Biochemist: The target is a DUF732 domain-containing protein from Actinomycetes, and the binder is a nanobody.

Target sequence: MRRHATTVAVLLAAGLALAGCSNSSDTADAKPSPSKTVDKKETFLTAARAAGFKSWIEKPPSDDELADFPSEWCTALNEGHSVDWLFNEGGLYPYGTDWGTKKPEAYQLLVMGVKVYCPKHEGQVKEELRATGEY

Starting nanobody: EVQLVESGGGLVQAGGSLRLSCAASGFTISDASLYWYRQAPGKEREWVAAIMRSGLINYADSVKGRFTISRDNSKNTVYLQMNSLKPEDTAVYYCNVHKLVTDSNPRYYWGQGTQVTVSS

A model of the two together, with the target as the first chain:
């Protein structure tokens, strides 16, 4: 049974997404809805930045570099690859020219990306990471 | 209708060099992630190098400093320059392209591969 857990943070759209109450609220005040693609990228980046990874203090990744990874992770998972493959034989460990992650940070980042971009794989990914003893 | 065609493989002595090419047709590579993989006999396919959509370039540890991935968007082609080749580099080399079509549904294309054989 899949439960929880310490998942990627709540979607934080800037502005007022208060139009959830439809009983007496007038929808004329609702903000334009962003596209699903924009919501996923912003959701992931917001959660990743909020994590406060020590590895990013001096040399953080750019938004574009960071956003490279979650769709690639999801593609590999859809093809049946394991987390171990992603971070080793698959070449999808999150790092770049001037920035990197430590393994615990990379695990957290992977879960954030999977939860937002391909939630059907979240259970698999968490199970594999727990088996490593480092998640 | 998408095709990836690798070329440039062959037989070379240890210490030699080869340049692999992967010509794409049916889509543009400029907004895609570009990968080289290789598969030695009896082994699983392993990643070698990538250019990600942002322009980020990464290499497997086993090839860093010896191999260089590059692309020429005007020729819609990705390259792998392989220097200081070792017998352990013997494999079929595959070009692989991930083209993001929608949010988490990329198109995923493989070439047919080109053989690289490094004799000692």

Where is the site?

Structural biologist: It spans an acidic helical surface, including target D68, E72 and E79, and a loop from E89 to T97. Numbering runs sequentially along each chain, with no antibody scheme. Every structure and binding outcome here is computed, and none is measured.

Biochemist: Binder S104, in CDR3, grazes target K40 and Y117. How does the S104T variant bind compared with the start?

Structural biologist: It is predicted to bind about as well, so the start remains the current lead. T104 only brushes K40, probably too lightly for an extra methyl to matter.

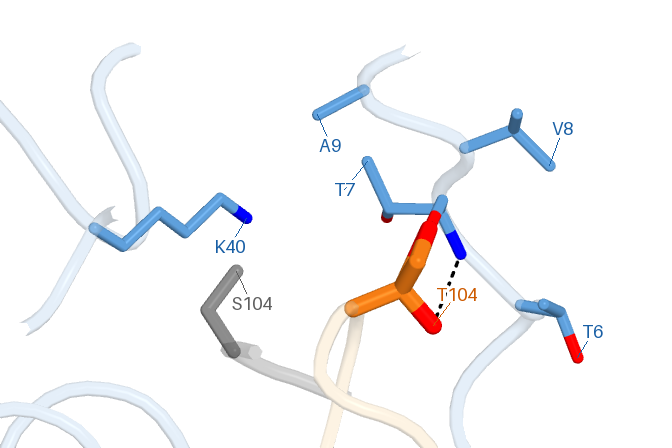
S104T near target K40, with the old binder overlaid on the new pose (old side chain gray, new orange, target residues blue). These views use one predicted model apiece and draw its polar contacts as dashes; only those that persist from model to model count as bonds in the text.

Biochemist: In CDR2, S54 hydrogen-bonds to target D68 and rests against D64 and E65, while L56 contacts target F69 and G96. CDR3's Y108 lies on target T75 and E79. Do S54Y, L56I and Y108F together improve or worsen binding?

Structural biologist: They greatly worsen predicted binding. No reliable pose emerges. Tyrosine may crowd D68, but the mutations cannot be separated.

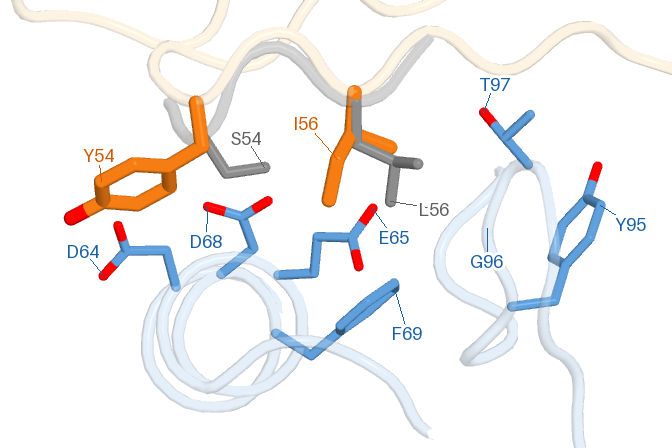
S54Y and L56I overlaid on the earlier pose, near target D68, F69 and G96.

Biochemist: Characterise L56F alone, replacing that leucine against target F69 and G96.

Structural biologist: Strongly unfavourable in the prediction. F56 leaves F69 for target Y95, keeping G96. Binder W47 and N58 lose hydrogen bonds to the loop's backbone, and binder M52 also loses F69. The ring seems to unsettle these particular neighbours.

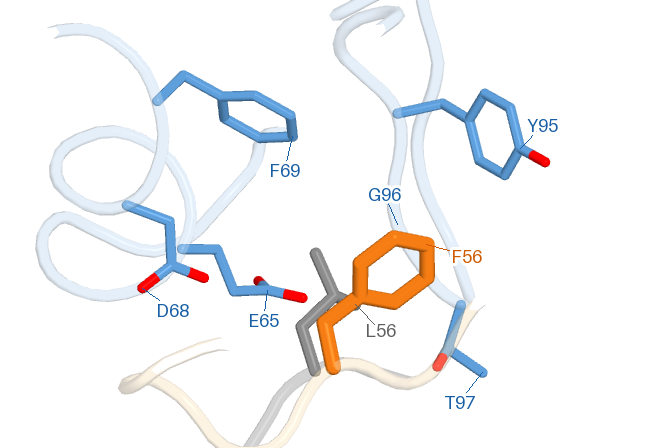
L56F beside target F69, Y95 and G96.

Biochemist: H98, in CDR3, touches and hydrogen-bonds to target E72. Would H98Y strengthen the grip?

Structural biologist: No, the predicted grip is far weaker, with no dependable pose. Tyrosine may be too long for the space beside E72.

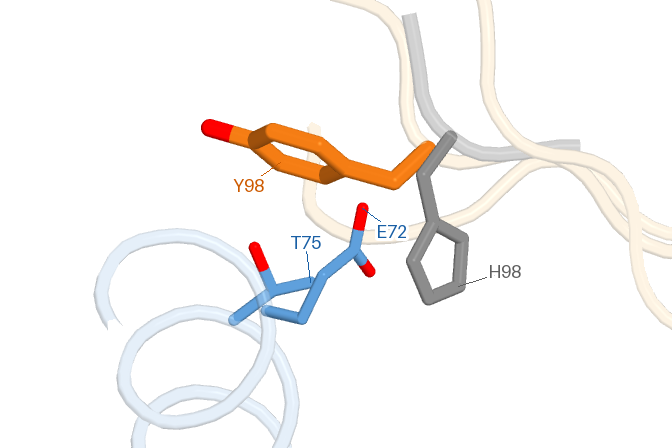
H98Y overlaid on the earlier pose, near target E72 and T75.

Biochemist: S54H and H98K replace hydrogen-bond partners of target D68 and E72. How does that variant compare?

Structural biologist: It is expected to bind far more weakly, and its placement is uncertain. Offering basic groups to these acids is apparently insufficient, perhaps because they fit poorly.

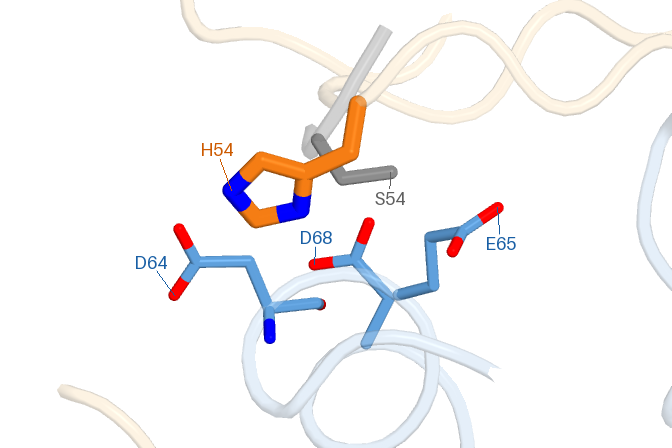
S54H beside target D64, E65 and D68.

Biochemist: Does S54N alone, at the contact with target D68, help or hurt?

Structural biologist: It hurts predicted binding badly, leaving no trustworthy pose. Asparagine can hydrogen-bond too, so serine's small size and geometry probably matter.

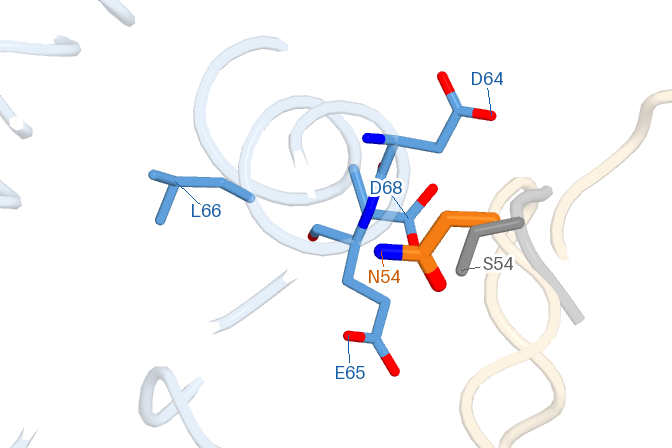
S54N overlaid on the earlier pose, near target D64, E65 and D68.

Biochemist: N58, in CDR2, leans on target Y95 and hydrogen-bonds to its backbone. What is the effect of N58M?

Structural biologist: Neutral: computed binding hardly changes. M58 loses the bond but touches target F69 as well as Y95, so hydrophobic contact may compensate.

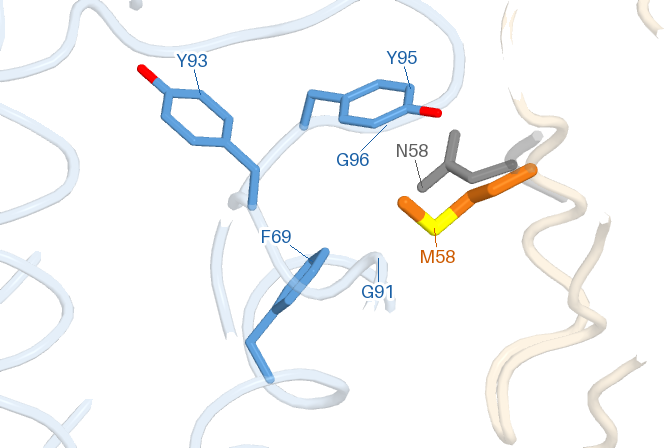
N58M beside target F69 and Y95.

Biochemist: Would L56F, N58D and V101I tighten binding? The first two positions face the target loop, while CDR3's V101 has no consistent contact.

Structural biologist: No, predicted binding falls sharply, without a reliable pose. L56F is already costly alone, and aspartate may suit the loop's carbonyl oxygens poorly.

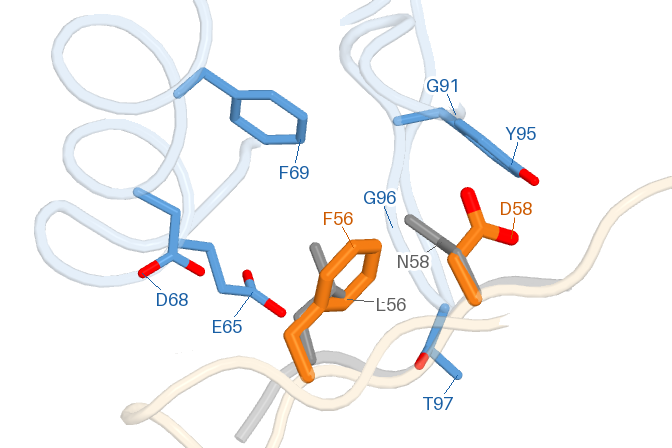
L56F and N58D overlaid on the earlier pose, near target F69, G91 and Y95.

Biochemist: Describe L56F and N58D with N105L, which replaces another CDR3 residue lacking a steady partner.

Structural biologist: Modelled binding is again far weaker, and the pose is unresolved. The shared pair is the likelier cause. The start is still the current lead.

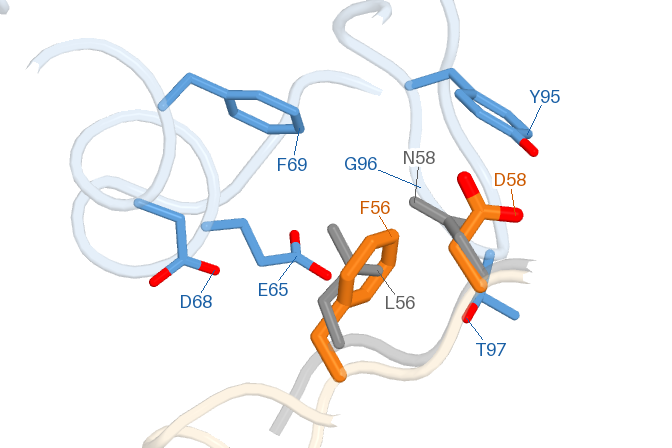
L56F and N58D overlaid on the earlier pose, near target F69, Y95 and G96.

Biochemist: Does L56F with N58R improve or worsen the hold around target F69, Y95 and G96?

Structural biologist: It improves predicted binding, and this variant becomes the current lead. F56 lies along target Y95, G96 and T97. R58 contacts F69 and Y95 and hydrogen-bonds to the backbones of target G91 and Y93. Since L56F alone fares badly, N58R makes the difference in this pairing, plausibly by covering the vacated F69 and securing the loop.

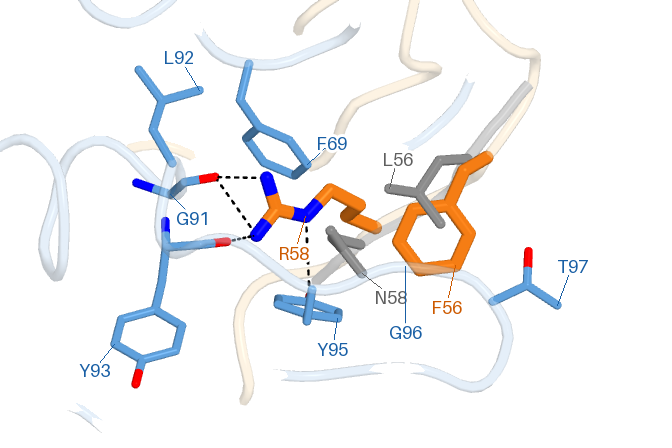
L56F and N58R among target F69, G91, Y93, Y95 and T97.

Biochemist: In this lead, CDR1's Y35 hydrogen-bonds to target E72, and binder H98 to E72 and T75. Binder Y108 rests on T75 and E79. Characterise Y35F, H98S and Y108R together.

Structural biologist: Favourable: computed binding improves, and all three carry forward. F35 touches E72 without the hydrogen bond, S98 still bonds to E72, and R108 forms salt bridges with E72 and E79 while resting on T75. Charge pairing is a plausible reason, though no mutation is isolated.

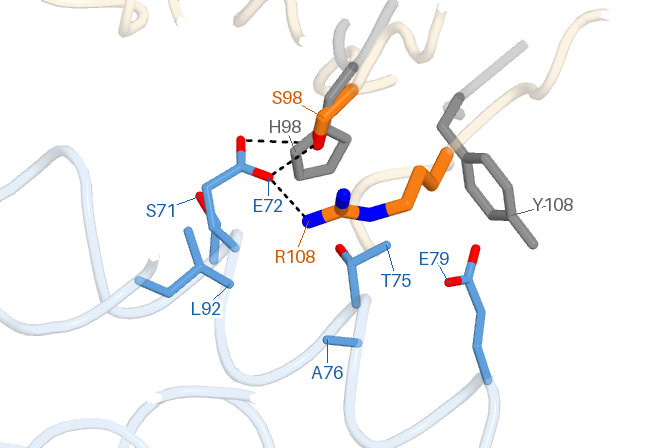
Y108R and H98S near target E72, T75 and E79.

Biochemist: Binder S104 now has no stable contact. Would S104T strengthen the grip here?

Structural biologist: No, predicted binding stays roughly where it is, and serine is kept. T104 settles against target K40, apparently to little effect.

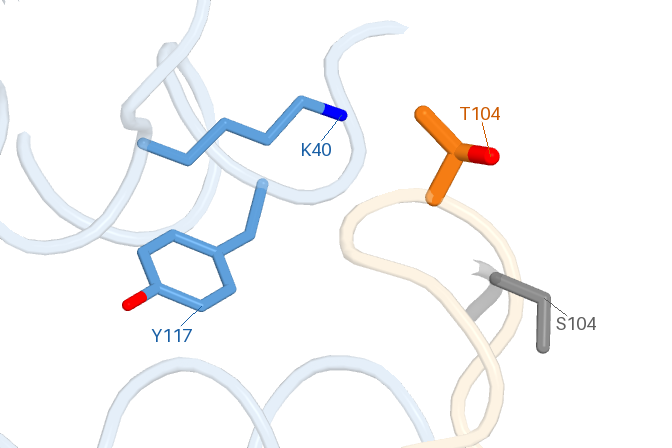
S104T near target K40 and Y117, with the old binder overlaid on the new pose.

Biochemist: P106, in CDR3, sits against target S71. How does P106N compare with the current lead?

Structural biologist: It is predicted to bind more tightly and takes over as lead. N106 hydrogen-bonds to target S71 and E72, and through its backbone to T75. The pose shifts: binder D103 meets K40, binder S104 bonds to the backbone of Y117, and binder N105 bonds to N78, although CDR2's R53 loses its salt bridge to E72. Replacing proline probably frees CDR3 while supplying hydrogen-bond donors.

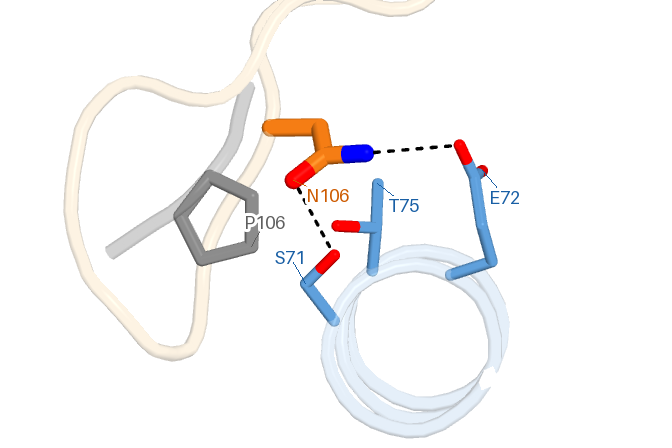
P106N beside target S71, E72 and T75.

Biochemist: Binder S54 still holds target D68, binder F56 covers E65 and Y95 through T97, and CDR3's L100 skims S71. Do S54N, F56S and L100I help or hurt?

Structural biologist: They hurt severely in the prediction, and no convincing pose remains. S54N could suffice, given its earlier result, and losing the ring may add to the cost.

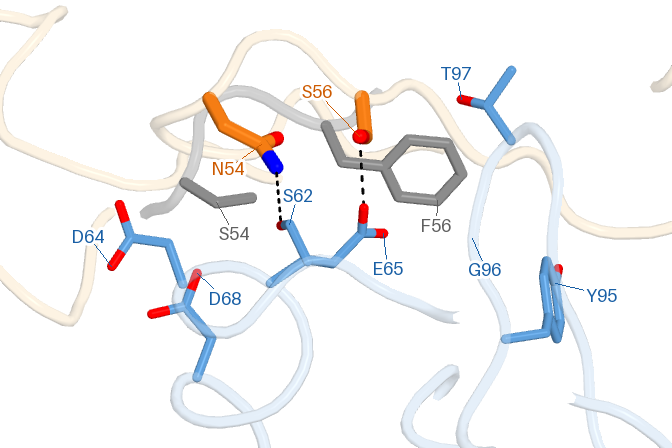
F56S and S54N near target E65, D68 and Y95.

Biochemist: Binder D103 touches target K40, and binder N106 bonds to S71, E72 and T75. What is the effect of D103V with N106D?

Structural biologist: Unfavourable: modelled binding suffers. V103 has no lasting contact, D106 merely grazes T75, and the shifted pose loses the bonds to target Y117 and N78. Repulsion between D106 and E72 may contribute.

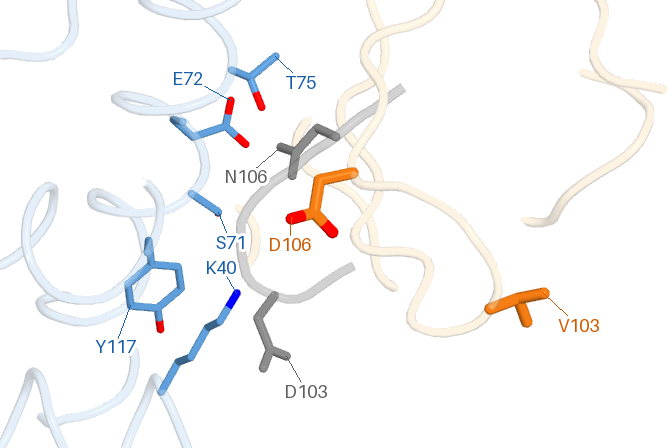
N106D and D103V near target K40, E72 and T75.

Biochemist: Binder R53 only brushes target A67, D68 and S71, while binder S54 and S104 bond to D68 and Y117 respectively. Would R53Y, S54T and S104I strengthen binding?

Structural biologist: No, it is expected to weaken greatly. The pose moves, and Y53 stays peripheral. T54 keeps a hydrogen bond to D68 but loses the backbone one, along with contact to target D64 and E65. I104 loses the Y117 bond. Threonine's branching may crowd the helix, though the blame could be shared.

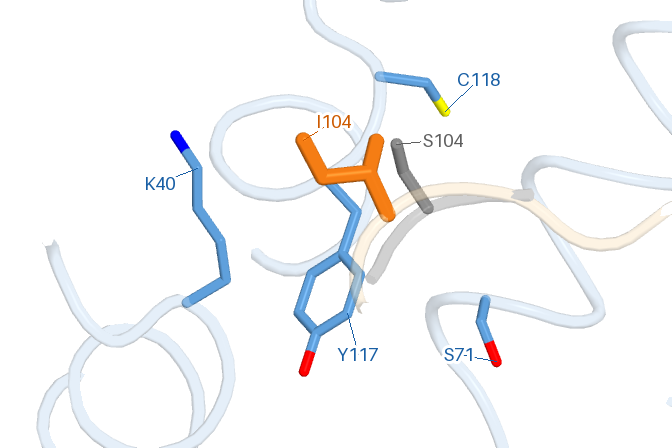
S104I near target K40, Y117 and C118.

Biochemist: Binder F35 contacts target E72 and L92, binder R53 remains marginal, and binder N105 bonds to N78. Describe the variant with F35Y, R53K and N105S.

Structural biologist: Its predicted binding about matches the current lead, which stays. Y35 regains the E72 hydrogen bond, K53 grazes D68, and S105 gives up N78 for light contact with S71 and T75. Gain and loss may cancel.

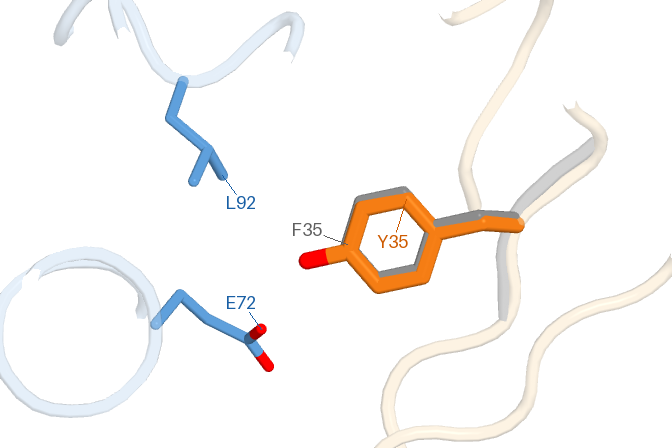
F35Y beside target E72 and L92.

Biochemist: Do F35W, F56R and S104L improve or worsen binding? The old residues meet target E72 and L92, E65 and the Y95 loop, and Y117, respectively.

Structural biologist: Neither; the prediction looks neutral, so the lead is unchanged. W35 rests on target G91 and L92, R56 hydrogen-bonds to T97 and the G96 backbone, and L104 touches K40 and Y117 without serine's bond. These exchanges may balance.

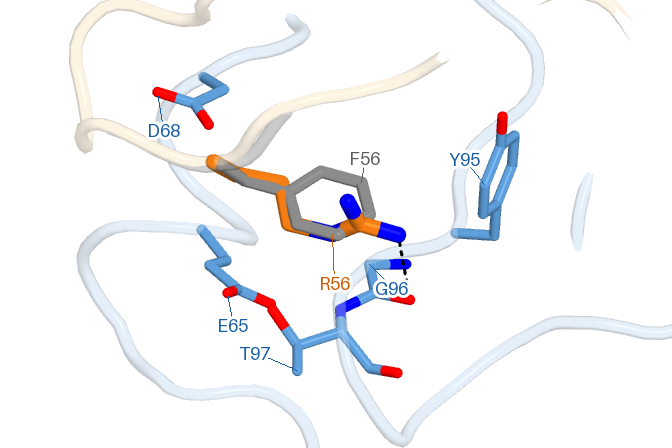
F56R near target E65, G96 and T97.

Biochemist: Which design is best overall?

Structural biologist: The one carrying Y35F, L56F, N58R, H98S, P106N and Y108R. It is predicted to bind far better than the start, with a confidently modelled interface.

Its sequence: EVQLVESGGGLVQAGGSLRLSCAASGFTISDASLFWYRQAPGKEREWVAAIMRSGFIRYADSVKGRFTISRDNSKNTVYLQMNSLKPEDTAVYYCNVSKLVTDSNNRRYWGQGTQVTVSS

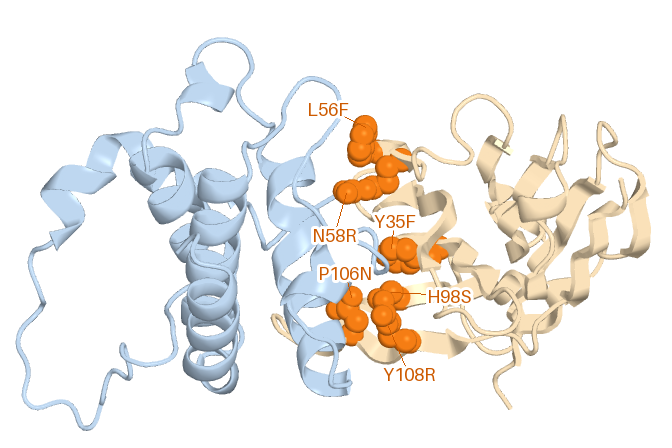
The final complex, with the target pale blue, the binder pale orange and side chains that differ from the start as orange spheres.

Biochemist: What does this target want from a binder?

Structural biologist: On the helical surface, the predictions favour well-fitted hydrogen-bond donors: serine at binder 54 for target D68, and asparagine at 106 for S71, E72 and T75. They also favour arginine at 108, bridging E72 and E79, in combination with binder F35 and S98.

At the target loop, they favour arginine at binder 58 paired with phenylalanine at 56, while framework W47 keeps its backbone bond to target E89. Binder positions 35 and 104 appear more forgiving, as does 56 in some combinations.

They argue against enlarging binder S54, placing tyrosine at 98, or using F56 without R58. Aspartate at 58 or 106 also looks best avoided, although that evidence comes only from combined mutations.